# Designing a nanobody against an FKBP-type isomerase domain

The target is a protein from Gammaproteobacteria that contains an FKBP-type peptidyl-prolyl cis-trans isomerase N-terminal domain. The site is a mostly helical surface with a short loop, mixing hydrophobic and polar side chains.

Target sequence: MSELNLSTDEARVSYGVGRQLGDQLRANPVPGMSLDAVLAGLSDAFAGVDSRVPAEQLSASFQVIRQRMQAEAQAKAEAAAAEGEAYLVENAKREGVTVLPSGL

Starting nanobody: QVQLVESGGGLAKPGGSLRLSCVATGTITNLNFMGWYRQAPGKDRELVAEIFWFGFILYADSVKGRFTISRDDAKNAVYLQMSDLKSEDTAVYYCNILSSSRRGGGLEYDDYWGQGTRVTVSS

This is the structural model for those sequences.
Amino acid sequence: MSELNLSTDEARVSYGVGRQLGDQLRANPVPGMSLDAVLAGLSDAFAGVDSRVPAEQLSASFQVIRQRMQAEAQAKAEAAAAEGEAYLVENAKREGVTVLPSGL
Amino acid sequence: QVQLVESGGGLAKPGGSLRLSCVATGTITNLNFMGWYRQAPGKDRELVAEIFWFGFILYADSVKGRFTISRDDAKNAVYLQMSDLKSEDTAVYYCNILSSSRRGGGLEYDDYWGQGTRVTVSS
Repeated sequence: MSELNLSTDEARVSYGVGRQLGDQLRANPVPGMSLDAVLAGLSDAFAGVDSRVPAEQLSASFQVIRQRMQAEAQAKAEAAAAEGEAYLVENAKREGVTVLPSGL
Repeated sequence: QVQLVESGGGLAKPGGSLRLSCVATGTITNLNFMGWYRQAPGKDRELVAEIFWFGFILYADSVKGRFTISRDDAKNAVYLQMSDLKSEDTAVYYCNILSSSRRGGGLEYDDYWGQGTRVTVSS
């Protein structure tokens, strides 16, 4: 790759656009995101080139990734609940205290 | 903590319109996916519409051309404009926000759901 020249206003603005996109991608992580694939999509779209991925397939892939993220969130919530229950049961055994059903 | 508050449901006639709103209260970082699901009596919950943080939108085939989703990140809000309502649209509509963050070197996600707002379409 040629050395990037950032000495013009146009190049600096262009770089700033890329930085802002990168910050947004980092703030909104998805499992297994490929920077190379993102850059290819960006390059194709900017040049007006037709999509390499049919719209139906793209939609299906977004749904799969969304489902994985949701499953991870659910597993985290279940693990946190299980740890809380285990702590309460263990503490009750040590102190001889009956665990009351509080609904909390 | 975080609560999702839906509004705008109610009774409509076939061909009518409703606008659903969902606003998150509390602190949510990085609103990745925001969307609407619905569940009719005796049926499974299904996707209605979903909008990604960069504007990519998914619609269920049954609502394409009739429903429009939008989001306002400054207000932590997502909206569903429903037009040309049909009896088949009768359901409880649930707002969903999936947030994401990077911490401890790994990805973490939080899945938030509203309590639902009822939409009834009948003649």

Residues are numbered sequentially along each chain, not by an antibody scheme. Target residues are called so, and all others belong to the nanobody. Every structure and every shift in binding here is computed, not measured. Each trial modifies the current lead, initially the starting nanobody.

## Trial 1

What does D111N do in CDR3?

Prediction: Binding is expected to stay about the same, so the current lead stands. D111 hydrogen-bonds to target Q70, while N111 only grazes Q70 and A73. Framework residue Y37 picks up a hydrogen bond to Q70, which may compensate.

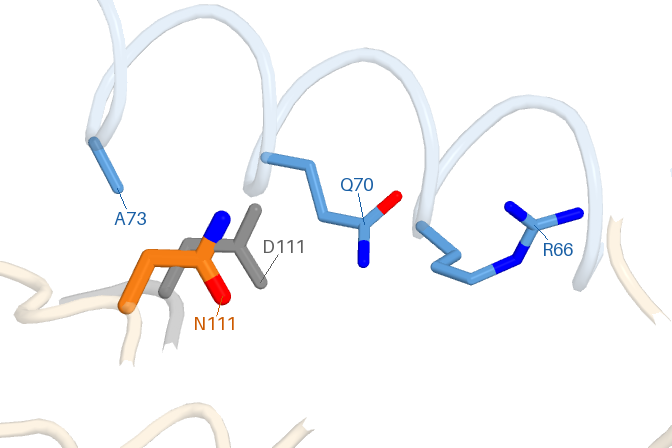
D111N near target R66, Q70 and A73, with the old side chain gray, the new one orange and target residues blue. The close-ups each come from a single predicted structure, whose polar contacts are dashed; the description keeps to bonds found in a majority of the models.

## Trial 2

How does F52W + F56Y fare in CDR2?

Prediction: The pair is predicted to bind better and becomes the current lead. F52 lies against target V30 and F62, whereas W52 spans F62, R66 and M69. Y56 keeps target F62 but loses L58 and S59. The broad indole may cover the helix better, though neither change is tested alone.

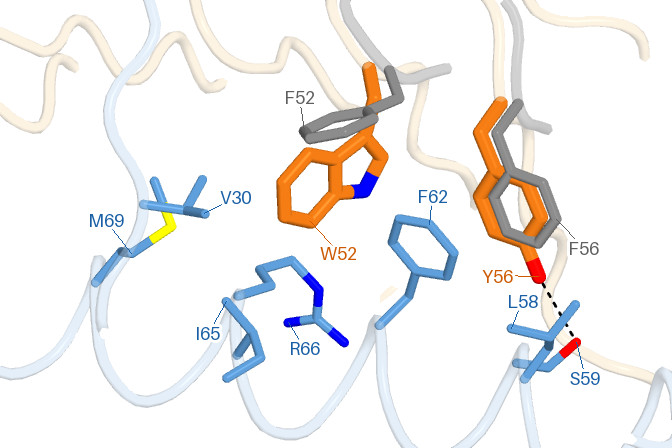
F52W + F56Y among target V30, L58, S59, F62, R66 and M69.

## Trial 3

What follows from N32M + W52R, in CDR1 and CDR2?

Prediction: This design is predicted to bind far worse and is dropped. Beforehand, N32 touches target M69 and W52 covers F62, R66 and M69. The variant cannot be placed reliably, so its contacts are unknown. Arginine might be repelled by target R66, but either change could be responsible.

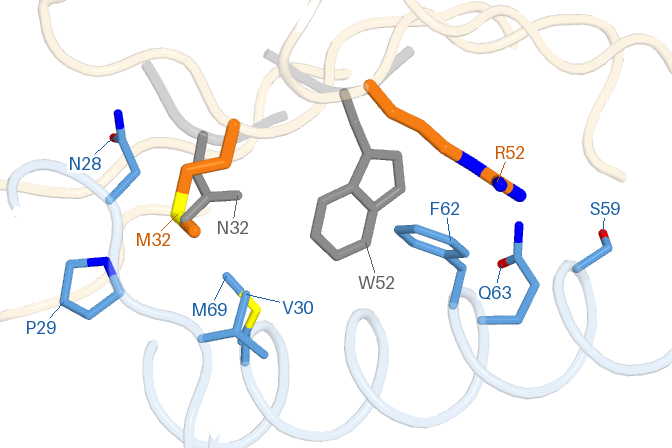
N32M + W52R with target N28, P29, F62 and M69.

## Trial 4

What is the effect of W52E + F54I in CDR2?

Prediction: The pair is expected to hurt and is not kept. E52 reaches target F62 but not R66 or M69, despite carrying a charge opposite to the arginine's. I54 loses the contact F54 makes with target F62. Lost aromatic surface is a plausible cause, at either position or both.

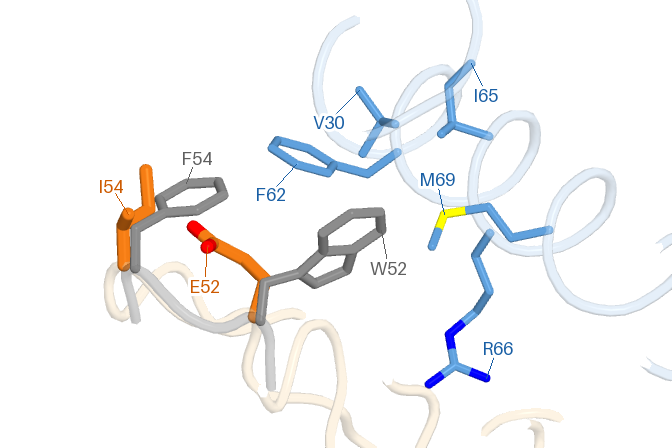
W52E + F54I near target F62, R66 and M69.

## Trial 5

How does F54Y + N96A, in CDR2 and CDR3, compare?

Prediction: It comes out behind in the prediction and is set aside. Y54 still rests on target F62, but A96 cannot make the hydrogen bond from N96 to target Q70. R103 also ends up near the like-charged target K76. These possible costs cannot be separated from any due to the added hydroxyl.

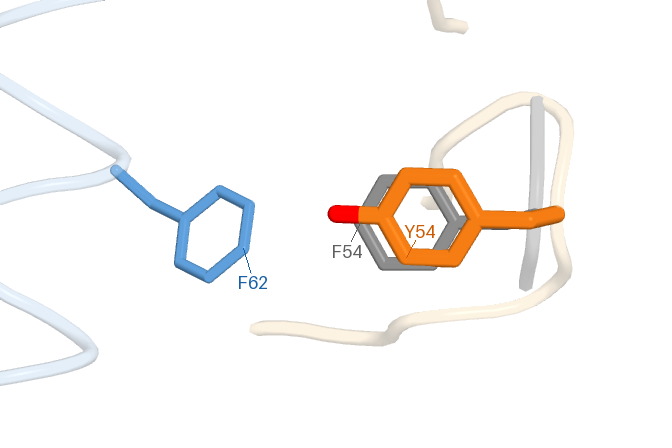
F54Y beside target F62.

## Trial 6

What happens with W53F in CDR2?

Prediction: Predicted binding is essentially unchanged, and W53 stays. Both rings sit against target Q24, L25 and N28, suggesting that a smaller aromatic covers this patch adequately.

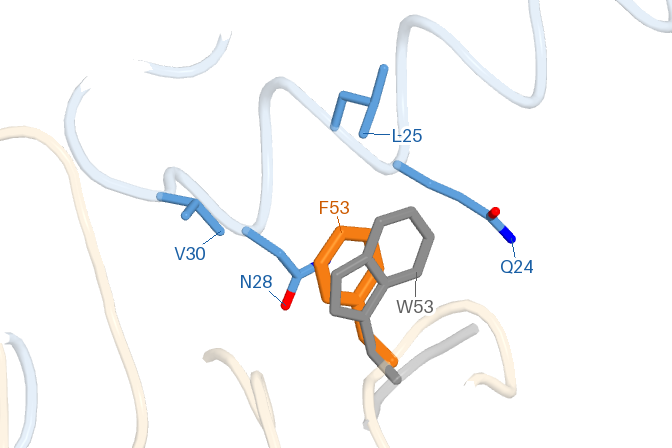
W53F with target Q24, L25, N28 and V30.

## Trial 7

What does F54N do on its own?

Prediction: The variant is predicted to bind more weakly and is discarded. F54 packs against target F62, while N54 finds no stable partner. A short polar amide is probably a poor substitute for ring-to-ring packing.

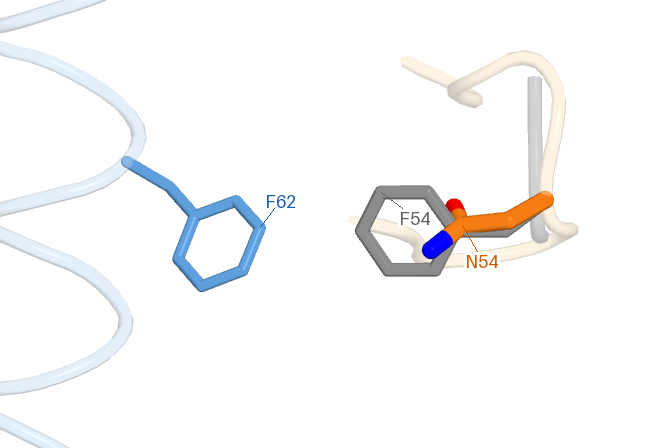
F54N beside target F62.

## Trial 8

How does Y109N play out in CDR3?

Prediction: The change is expected to hurt, so Y109 remains. Tyrosine hydrogen-bonds to the backbone of target P29 and leans on M69 and E72. Asparagine hydrogen-bonds to target E72 and the M69 backbone and touches A73, but no longer reaches P29. New hydrogen bonds apparently cannot replace a large ring linking loop and helix.

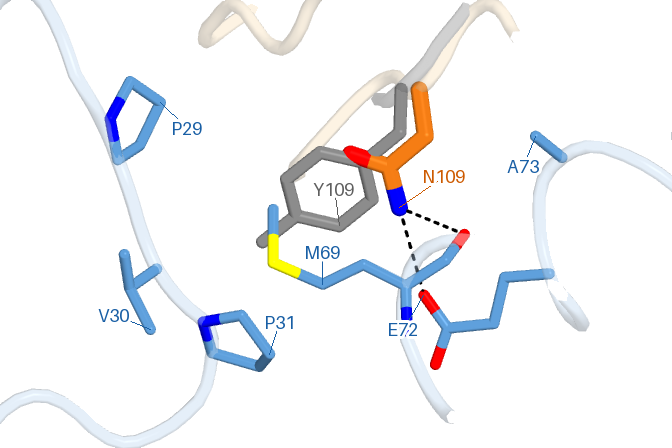
Y109N among target P29, M69, E72 and A73.

## Trial 9

What comes of L58I in CDR2?

Prediction: This design is predicted to bind more tightly and becomes the current lead. L58 touches target S59, and I58 adds Q63, although E50 loses its packing against target R66. Branching closer to the backbone may fit this helix surface better.

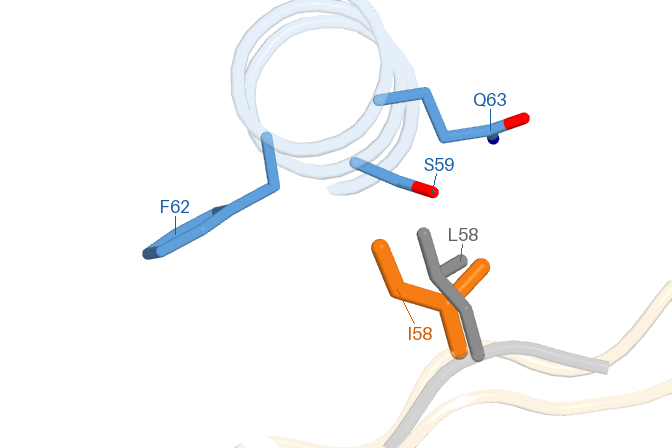
L58I with target S59, F62 and Q63.

## Trial 10

With I58 present, what does W52F + Y56F do?

Prediction: Restoring the starting residues comes out behind in the prediction, so W52 and Y56 stay. F52 trades target R66 and M69 for V30. F56 regains target L58 and S59, while I58 loses S59. This agrees with trial 2, again without separating the two positions.

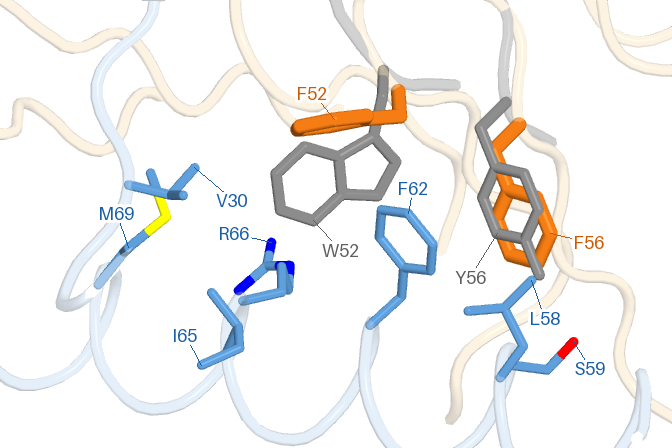
W52F + Y56F among target V30, L58, S59, F62, R66 and M69.

## Trial 11

How does W53F fare in the I58 background?

Prediction: The two designs come out about level in the prediction, and W53 is retained. Phenylalanine again meets target Q24, L25 and N28, so the extra ring and NH of tryptophan seem dispensable.

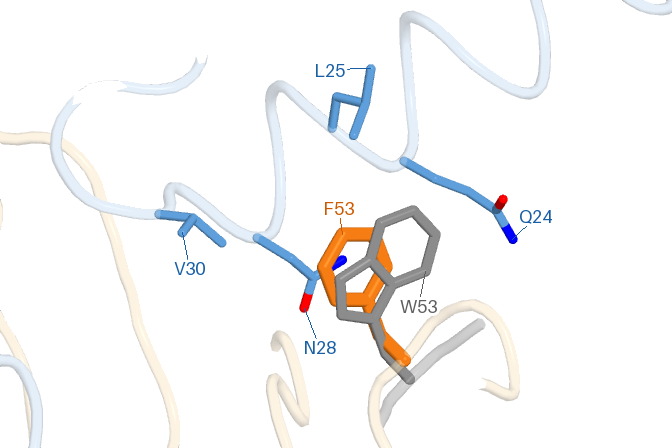
W53F near target Q24, L25 and N28.

## Trial 12

What is the effect of F54H?

Prediction: It is predicted to bind worse, and F54 stays. H54 still touches target F62, but W52 loses its contact with target R66. Since every replacement at 54 falls behind, alone or paired, the position seems to prefer a wholly nonpolar ring.

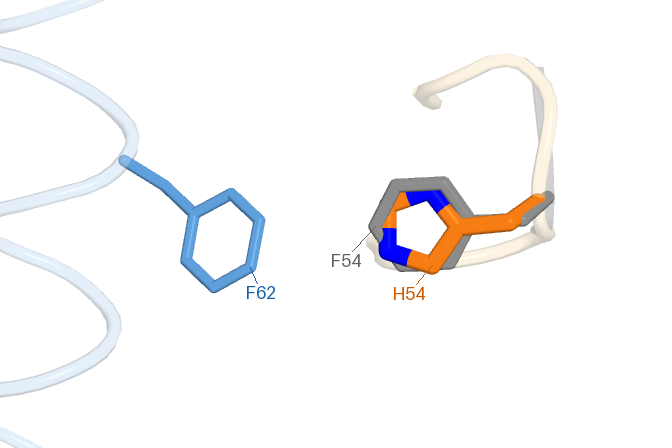
F54H beside target F62.

## Trial 13

What does S100V + D111E do in CDR3?

Prediction: Together they are expected to hurt and are not carried forward. V100 keeps serine's contact with target P29 and adds M69, while E111 adds a hydrogen bond to target Q70. Elsewhere, Y37 loses its hydrogen bond to target R66 as N96 gains one. The contacts do not clearly explain the result.

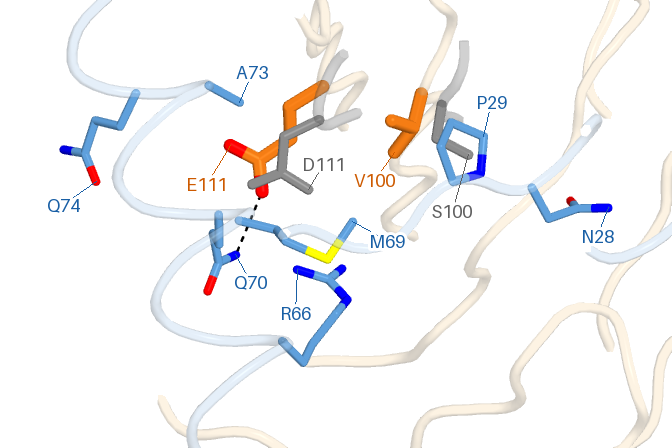
S100V + D111E near target P29, M69 and Q70.

## Trial 14

How does L98F compare in CDR3?

Prediction: It comes out ahead in the prediction and becomes the current lead. F98 keeps leucine's contacts with target M69 and Q70 and extends to A73. S100 gains a hydrogen bond to the backbone of target P29, and the L107 backbone gains one to target K76. The larger ring may seat CDR3 better, outweighing the loss of N32 and W52 contacts with target M69.

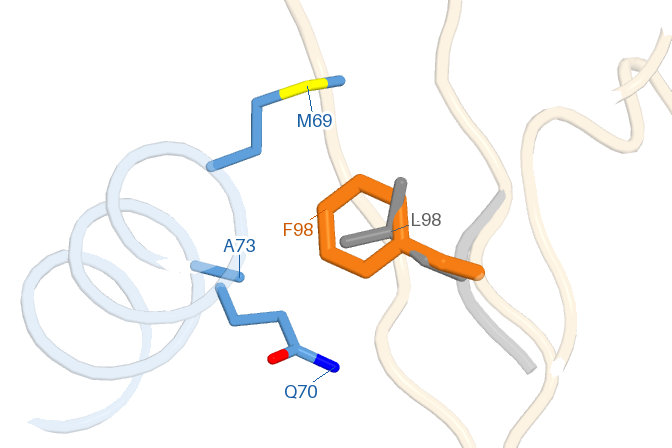
L98F against target M69, Q70 and A73.

## Trial 15

What happens with S100M?

Prediction: The variant is predicted to bind much more weakly and is dropped. S100 rests on target P29 and hydrogen-bonds to its backbone. M100 makes no lasting contact, the nanobody shifts, and N32 also loses its hydrogen bond to that backbone. Taken with trial 13, this suggests a preference for a small polar residue.

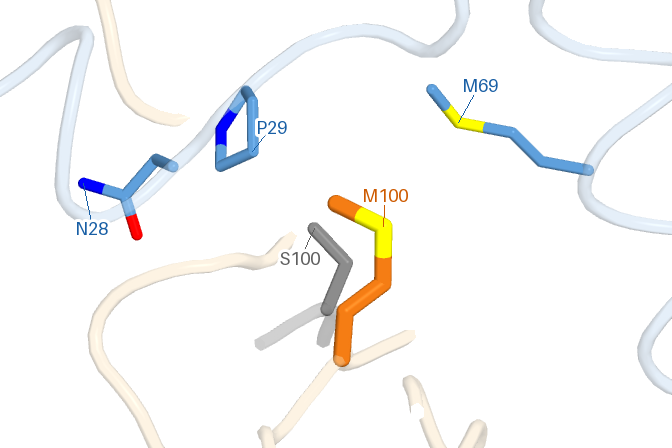
S100M near target N28, P29 and M69.

## Trial 16

What follows from F33P in CDR1?

Prediction: It is expected to hurt greatly, so F33 stays. F33 covers target R66, M69 and Q70, whereas P33 misses Q70. The hydrogen bonds from N32 to target P29 and from N96 to target Q70 also disappear. Proline removes both the aromatic ring and a backbone NH, and may distort CDR1.

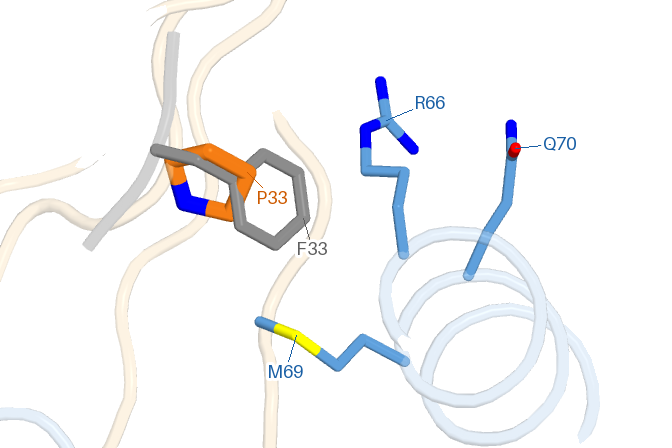
F33P with target R66, M69 and Q70.

## The final design

The best design is that of trial 14, carrying F52W + F56Y + L58I + L98F. It is predicted to bind far better than the starting nanobody, with moderate confidence in the modelled interface.

Final nanobody: QVQLVESGGGLAKPGGSLRLSCVATGTITNLNFMGWYRQAPGKDRELVAEIWWFGYIIYADSVKGRFTISRDDAKNAVYLQMSDLKSEDTAVYYCNIFSSSRRGGGLEYDDYWGQGTRVTVSS

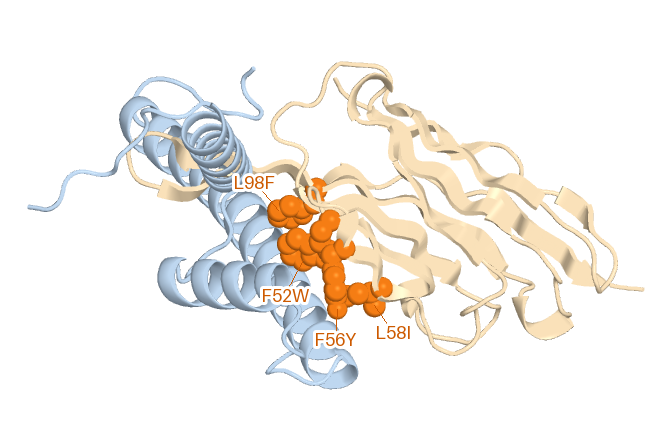
The final complex, with the target pale blue, the nanobody pale orange and side chains that differ from the start as orange spheres.

## What this target wants

The predictions favor aromatic coverage of the target helix running through F62, R66, M69 and A73. W52, F54 and Y56 gather around target F62, with W52 and Y56 supported as a pair. F33, F98 and Y109 share target M69, and I58 suits target S59 and Q63. At position 53, tryptophan or phenylalanine serves about equally against target Q24, L25 and N28.

Polar contacts border this core in the final model. E50 forms a salt bridge with target R66, Y37 hydrogen-bonds to the same arginine, and N96 to target Q70. N32 and S100 hold the backbone of target P29. Of these, only S100 is changed in isolation. Position 111 tolerates aspartate or asparagine.

The predictions argue against polar replacements for F54, asparagine at 109, a long hydrophobic side chain at 100 and proline at 33. Charged residues at 52 also look unfavorable, although they appear only alongside other changes.